# Nanobody variants against Arabidopsis CRRSP14

The starting design is a 124-residue nanobody that rests mainly on its CDR2 and CDR3 loops against a largely helical surface of its target, putative cysteine-rich repeat secretory protein 14 (CRRSP14) from Arabidopsis thaliana. All structures and outcomes here come from computation, and none has been measured in the laboratory.

Target sequence: LNMNNPYLYHKCSANQGEYKLGSLYKKSLDSGIQQLSKDNEVFRGGFVYMDHTDPNGTLRVYITFQCRGDIYGSHCRSCFATARAELFKRCPRDKAAIIWYDQCFLEFSSISTGGKINYDDNICIDTARARPNAKTHTGDDSVLEFLRLFENLTNIAVTKRNNFVKDVEKPALYAAGEKRFGNKKIYVMVQCTHDLTPRACVECVNHNVRQFQDCYEDKPVGLKKGARVLGRSCNFRFERYPFVNAKTSPNYLKF

Starting design: QVQLQESGGGLVQAGGSLRLSCTTSGFTFSYYAFSWFRQAPGEEREFVGAISLSGENTSYADSVKGRFTISRDNAKNTFYLQMNSLKTEDTAVYYCAADRSYYFWIDSSRYDYWGQGTQVTVSS

A model of the two together, with the target as the first chain:
Amino acid sequence: LNMNNPYLYHKCSANQGEYKLGSLYKKSLDSGIQQLSKDNEVFRGGFVYMDHTDPNGTLRVYITFQCRGDIYGSHCRSCFATARAELFKRCPRDKAAIIWYDQCFLEFSSISTGGKINYDDNICIDTARARPNAKTHTGDDSVLEFLRLFENLTNIAVTKRNNFVKDVEKPALYAAGEKRFGNKKIYVMVQCTHDLTPRACVECVNHNVRQFQDCYEDKPVGLKKGARVLGRSCNFRFERYPFVNAKTSPNYLKF
Amino acid sequence: QVQLQESGGGLVQAGGSLRLSCTTSGFTFSYYAFSWFRQAPGEEREFVGAISLSGENTSYADSVKGRFTISRDNAKNTFYLQMNSLKTEDTAVYYCAADRSYYFWIDSSRYDYWGQGTQVTVSS
Repeated sequence: LNMNNPYLYHKCSANQGEYKLGSLYKKSLDSGIQQLSKDNEVFRGGFVYMDHTDPNGTLRVYITFQCRGDIYGSHCRSCFATARAELFKRCPRDKAAIIWYDQCFLEFSSISTGGKINYDDNICIDTARARPNAKTHTGDDSVLEFLRLFENLTNIAVTKRNNFVKDVEKPALYAAGEKRFGNKKIYVMVQCTHDLTPRACVECVNHNVRQFQDCYEDKPVGLKKGARVLGRSCNFRFERYPFVNAKTSPNYLKF
Repeated sequence: QVQLQESGGGLVQAGGSLRLSCTTSGFTFSYYAFSWFRQAPGEEREFVGAISLSGENTSYADSVKGRFTISRDNAKNTFYLQMNSLKTEDTAVYYCAADRSYYFWIDSSRYDYWGQGTQVTVSS
């Protein structure tokens, strides 16, 4: 399985303003990022939401980092290093910014968002559109089976703990799997930021799957070559090829 | 034209049972999640219970757990609420709601389609 980690997208959030180089905000942001980089528990668990402040308690920076649910340890740390470098290069003075890679995302903000769904800035990405005459499995049964697959994945994500991370009883908020449709397979994944409640995760994924249909109005949904919706609080993906490591995916499902 | 129609409401003594039905037309029933809501006079619309697209996931408000059961019959395009051990505080207009999603919402503002409601009155 190819474990390449391509850049996907970024957003510099102009609505929170800019900071000056050498400012207290920048120093606090750099301090928080450095503290995160030294925390092995972040990379063992693959998630952190950090409320970081300057020594005087006057400025707060909020940092979120999450690896894809099959990525831990050195691979997760490597994605963080890449995301950190590119985020500051692409958004050098914004008080808030986010960058998504295939294997992780990194976000910082001057405004607290922990524990709540953020529906802003969802991004639809498709792998490739089907050719007009391409043979596809497009019957009503296959669409219903596709939707049921995401229902099953969501239920697993919000009910089953991550058995690769010790001493965490909270559900993984991640699930991946595969299902055969005729002579072809579909590979699927859902993931929420780990600061959400199980109920919030269900709502986030449900919203994003529903919104996916809007991204491709007037076209058959869900059965072409692949697609994903990136969100600040959750994402989902399906492809015609494997894209997660089944051996390190908690609760991986074969249907 | 999408339509949802509730039926089965009425007057019943406390401790009794009623079964509400929501019949639908104008869309493919099997692609929708459904919920029951209720509203007593002067109150906000309240979540009662919901069922996912497949029927395998359900949720109930704490006030009705163990007494109410939701089900769906895709062959009949009908969504049901079985109400047992009714109490006077269950008195309300009951609404069915539908959304084209594989899972349900507790927030009533998320549903695109609503029935007109059916009155349930529980006498002491």

Residues are numbered sequentially along each chain, without an antibody numbering scheme. In CDR2, the binder's Ser52, Ser54 and Asn57 hydrogen bond to target Glu151. In CDR3, Tyr102, Tyr103 and Trp105 lie against the helices around target Asn206, while Asp99 and Asp112 form salt bridges with target Arg210. Each design below is made from the best design so far.

## 1. Ile106 to Glu

The binder's Ile106, in CDR3, rests against target Arg199. With Glu in its place, the design comes out behind the start in the prediction. An acid might be expected to pair with the arginine, but the model finds no reliable pose, so any explanation, such as lost nonpolar contact, is tentative.

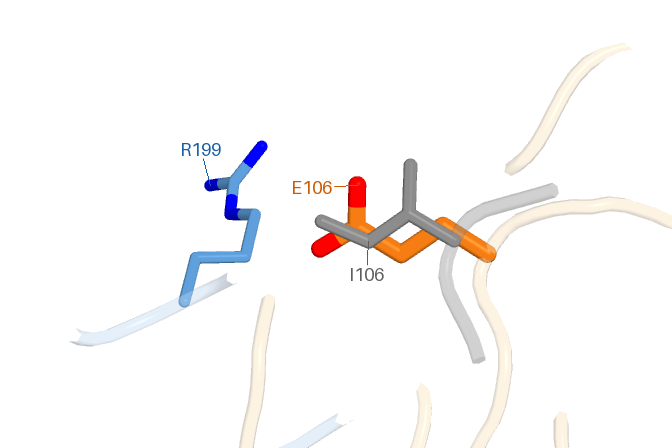
Ile106 to Glu beside target Arg199, with the old side chain in gray, the new one in orange and the target in blue. Throughout, dashed lines are the polar contacts of just the one model drawn; the description keeps to bonds found in a majority of the models.

## 2. Ser54 to Tyr

Ser54 in the binder's CDR2 hydrogen bonds to target Glu151 through both backbone and side chain. Replacing it with Tyr gives a poorer predicted binder than the start. The nanobody's placement becomes uncertain, possibly because a large ring cannot reproduce the close approach of serine's hydroxyl.

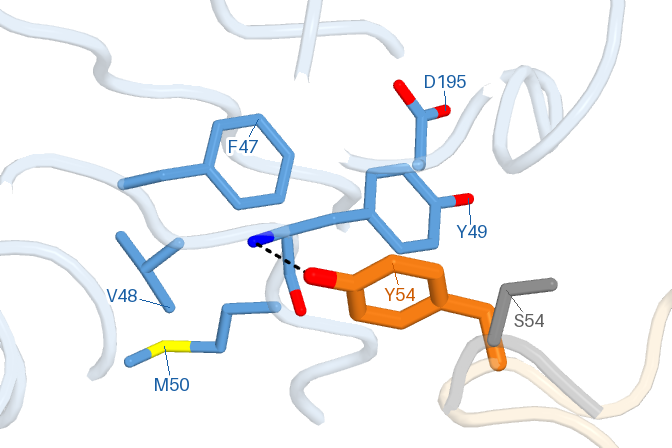
Ser54 to Tyr, with the old binder overlaid on the new pose and target Phe47, Val48, Tyr49, Met50 and Asp195 drawn.

## 3. Ile106 to Trp

This mutation swaps the binder's Ile106, which touches target Arg199, for the largest aromatic side chain. Predicted affinity is about the same, and the start remains the best design so far. The nanobody sits differently and Trp106 makes no consistent contact with the target, so a similar outcome need not mean a similar interface.

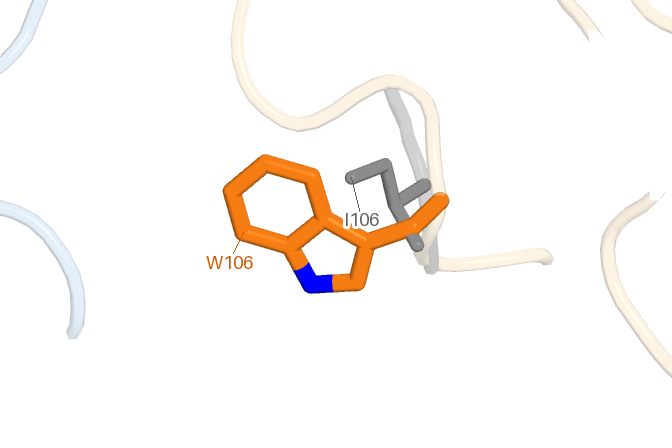
Ile106 to Trp, with the old binder overlaid on the new pose and no target residue near enough to draw.

## 4. Ile106 to Tyr

Here Tyr replaces the binder's Ile106 next to target Arg199. The design comes out far ahead in the prediction and becomes the best design so far.

Tyr106 keeps the contact with Arg199, reaches target Val202 and makes a backbone hydrogen bond to target Glu203. The backbone of binder Phe104 gains a bond to target Asn206, although binder Leu53 loses touch with target Leu144. Tyrosine probably has the size and shape to seat CDR3 along this helix. Bulk alone seems insufficient, given the result with Trp.

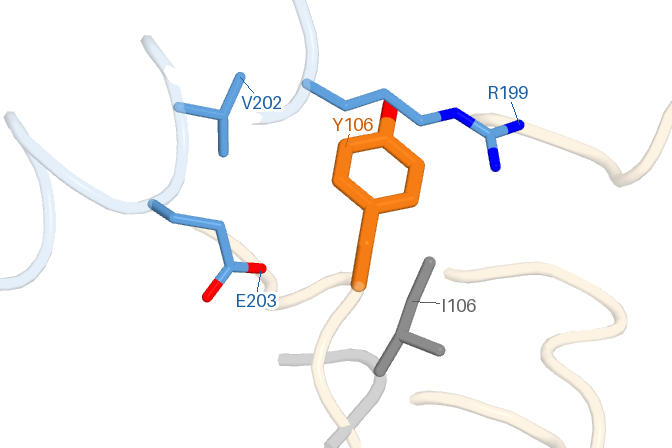
Ile106 to Tyr among target Arg199, Val202 and Glu203.

## 5. Asp99 to Ser and Tyr106 to Pro

Ser replaces binder Asp99, a salt-bridge partner of target Arg210, and Pro replaces Tyr106, which meets target Arg199, Val202 and Glu203. By the model, this design is far less likely to bind, and neither mutation is kept. No dependable pose emerges. Serine gives up the charge, while proline removes the aromatic ring and constrains the backbone, so either or both could be responsible.

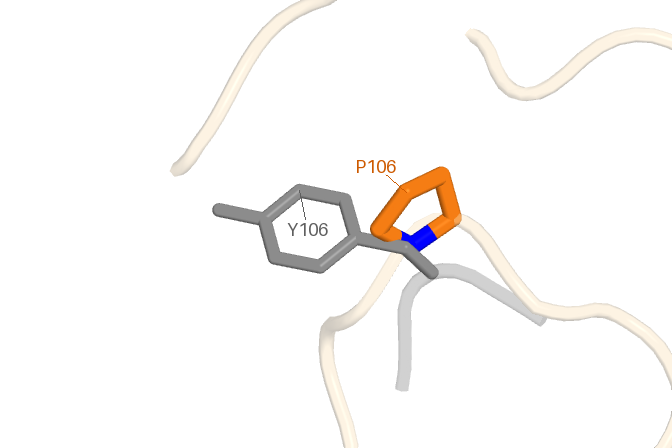
Tyr106 to Pro, with the old binder overlaid on the new pose and no target residue within drawing range.

## 6. Leu53 to Phe and Glu56 to Asn

In the binder's CDR2, Leu53 leans on target Leu147 and Glu56 only grazes target Glu151. Changing them to Phe and Asn leaves the prediction roughly level, so the pair is not carried forward.

Phe53 spreads across target Leu144, Leu147, Arg148 and Glu151, while Asn56 stays at the fringe. The backbone bond from binder Ser54 to Glu151 disappears, which may offset the broader packing.

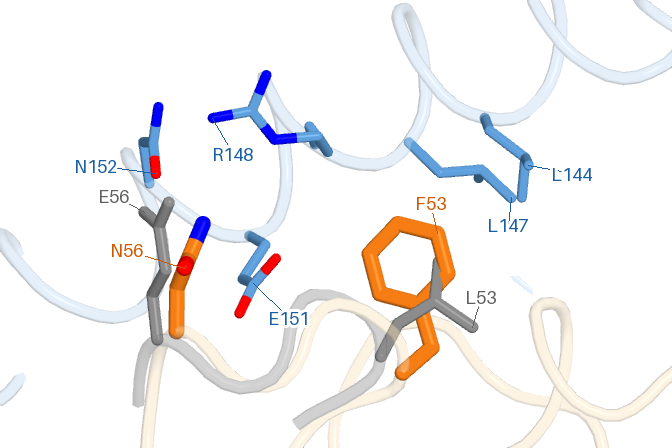
Leu53 to Phe and Glu56 to Asn near target Leu144, Leu147, Arg148, Glu151 and Asn152.

## 7. Leu53 to Trp and Asp107 to Glu

Binder Leu53, against target Leu147, becomes Trp. Binder Asp107, whose backbone bonds to target Glu203 while its charge sits close to that same acid, becomes Glu. Predicted affinity is higher, and both mutations join Tyr106 in the best design so far.

Trp53 lies against target Arg148 and hydrogen bonds to Glu151. Glu107 keeps the backbone bond and now packs against Glu203, perhaps using its extra length to ease the repulsion. The backbone of binder Arg100 gains a bond to target Arg210, while binder Tyr31, Ser54 and Tyr102 give up some contact. Because the mutations arrive together, neither can be credited alone.

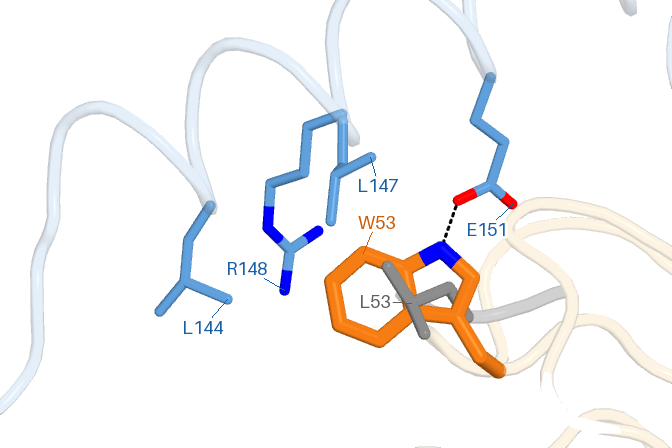
Leu53 to Trp beside target Leu144, Leu147, Arg148 and Glu151.

## 8. Ser59 to Trp

Ser59, at the end of the binder's CDR2, just brushes target Arg199. Trp here makes a much poorer predicted binder and is dropped. The model cannot place the complex with confidence, and one possibility is that the indole is too bulky for this edge of the interface.

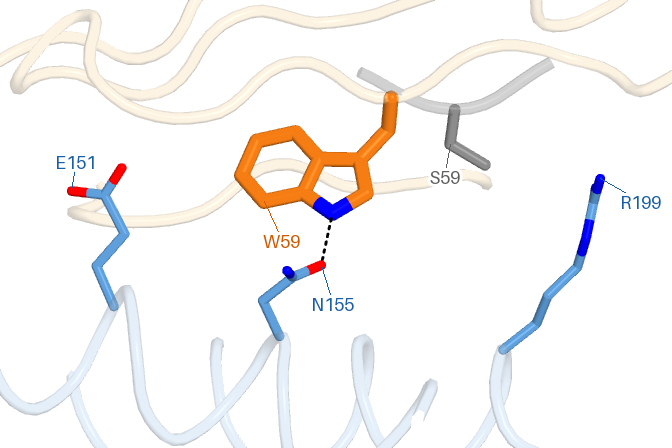
Ser59 to Trp with target Glu151, Asn155 and Arg199.

## 9. Trp105 to Asn

The binder's Trp105 covers target Glu203, Asn206 and His207. With Asn instead, the design falls far behind in the prediction, so Trp stays. There is no trustworthy pose to inspect, but a small amide probably cannot replace the ring's broad packing surface.

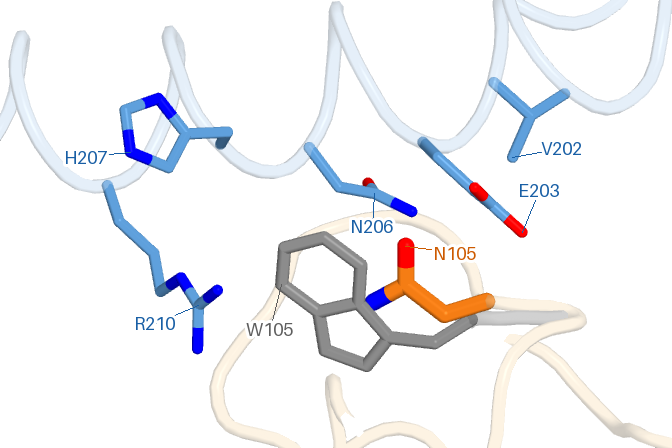
Trp105 to Asn with target Val202, Glu203, Asn206, His207 and Arg210.

## 10. Ser59 to Glu

This mutation puts an acid at binder position 59, where serine makes only glancing contact with target Arg199. Predicted affinity is probably lower, and the mutation is not kept.

Glu59 does form a salt bridge with Arg199. Elsewhere, binder Tyr102 gains contact with target Leu147 and binder Arg110 stops packing against target His207. These changes do not clearly explain the outcome.

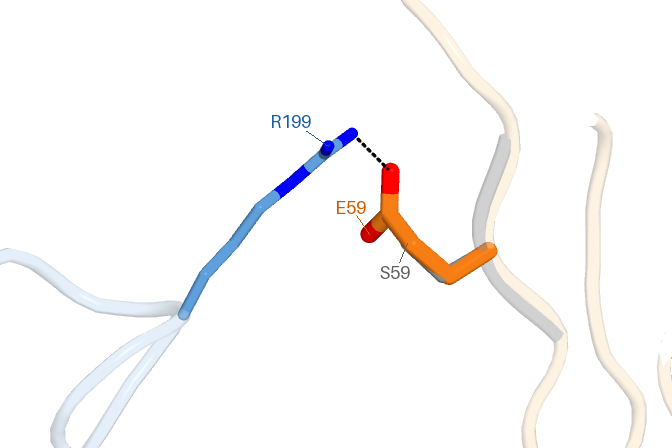
Ser59 to Glu next to target Arg199.

## 11. Ser59 to Asp

The shorter acid now replaces binder Ser59, at the margin of target Arg199. The result is a better predicted binder and becomes the best design so far.

Asp59 forms a salt bridge with Arg199, with no other contacts gained or lost. Since Glu makes the same pairing, charge cannot be the whole explanation. The shorter, less flexible side chain may reach the arginine without disturbing the rest of the interface.

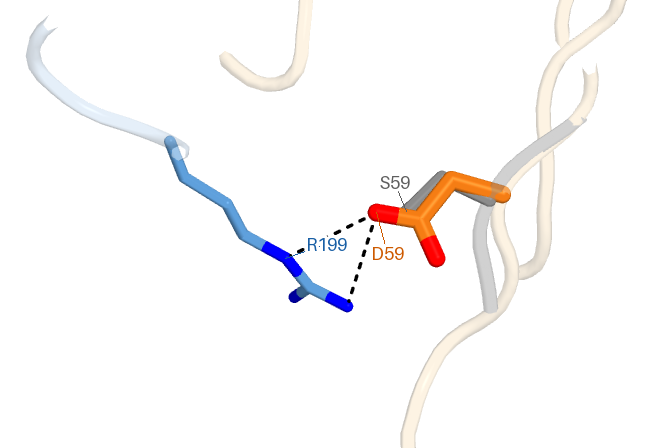
Ser59 to Asp next to target Arg199.

## 12. Asn57 to Arg

Binder Asn57 hydrogen bonds to target Glu151 and nestles against it and Asn155. Changing it to Arg makes the design less likely to bind, by the model, and Asn is retained.

Arg57 touches the same residues but bonds to target Asn152 instead, and binder Tyr103 loses its hydrogen bond to Asn155. The long side chain appears to upset a polar network, even though its charge complements Glu151.

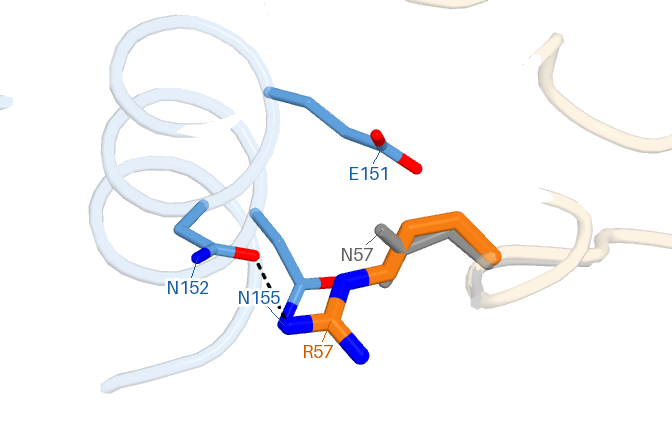
Asn57 to Arg among target Glu151, Asn152 and Asn155.

## 13. Trp105 to Gln

Gln takes the place of the binder's Trp105 ring over target Glu203, Asn206 and His207. Predicted affinity is far lower, so the best design so far is unchanged.

Gln105 holds only the contact with Asn206. Binder Tyr102 also trades its packing on target Glu151 and its bond to Thr154 for contact with Gln213. Together with the Asn result, this suggests that the ring both covers the helix and steadies the surrounding loop.

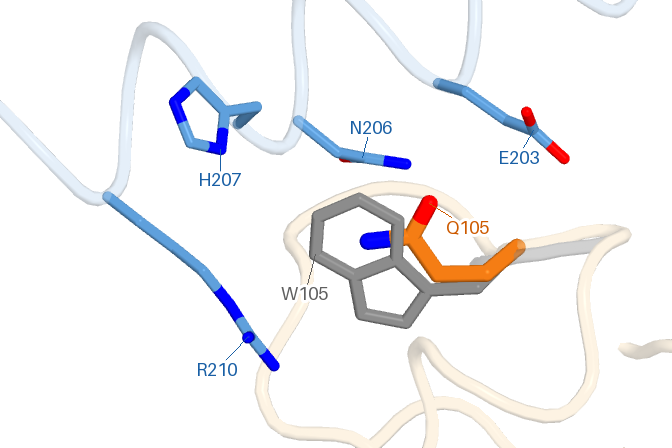
Trp105 to Gln with target Glu203, Asn206, His207 and Arg210.

## 14. Tyr102 to Trp

Binder Tyr102 sits among target Leu147, Phe150, Glu151, Thr154, Asn206 and Val209, and hydrogen bonds to Thr154. With Trp there, the design comes out far behind in the prediction and is set aside.

Trp102 occupies much the same site but bonds to Asn206 in place of Thr154. Binder Ser101 loses its bond to Asn206, binder Tyr103 parts from target Asn155, and binder Arg110 comes close to the like-charged target Arg210. The larger ring probably shifts its neighbors out of position.

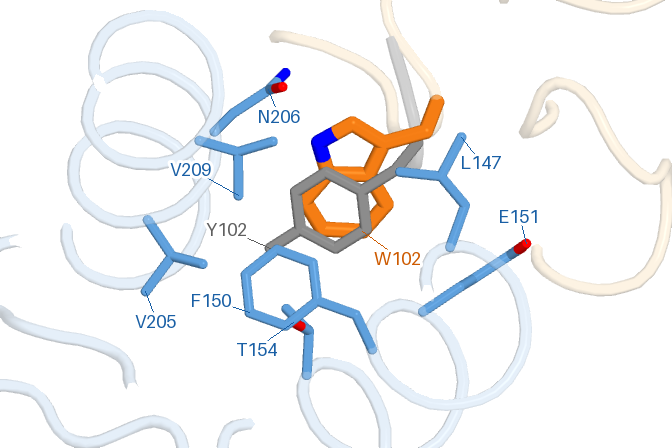
Tyr102 to Trp among target Leu147, Phe150, Glu151, Thr154, Val205, Asn206 and Val209.

## What the target favors

Design 11 is the best overall, carrying Leu53 to Trp, Ser59 to Asp, Ile106 to Tyr and Asp107 to Glu. It is a far better predicted binder than the start, and its interface is modelled with confidence.

Final design: QVQLQESGGGLVQAGGSLRLSCTTSGFTFSYYAFSWFRQAPGEEREFVGAISWSGENTDYADSVKGRFTISRDNAKNTFYLQMNSLKTEDTAVYYCAADRSYYFWYESSRYDYWGQGTQVTVSS

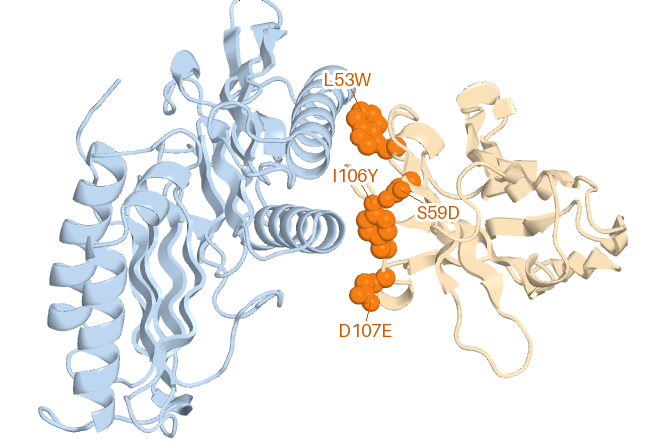
The whole final complex, with the target in pale blue, the binder in pale orange and the side chains that differ from the start as orange spheres.

The predictions favor an aromatic CDR3 with particular rings: Tyr102 bonding to target Thr154, Trp105 over target Glu203, Asn206 and His207, and Tyr106 against target Arg199 and Val202. In CDR2 they favor compact polar side chains, Ser54 and Asn57, around target Glu151, and a short acid, Asp59, facing Arg199. The binder's Trp53 and Glu107 are supported only as a pair, and its Asp99, which bridges to target Arg210, is never tested alone.

The model disfavors amides at binder position 105, Trp at 59 or 102, Tyr at 54, Arg at 57 and Glu at 106. On this surface, a complementary charge appears to help only when the side chain carrying it also fits.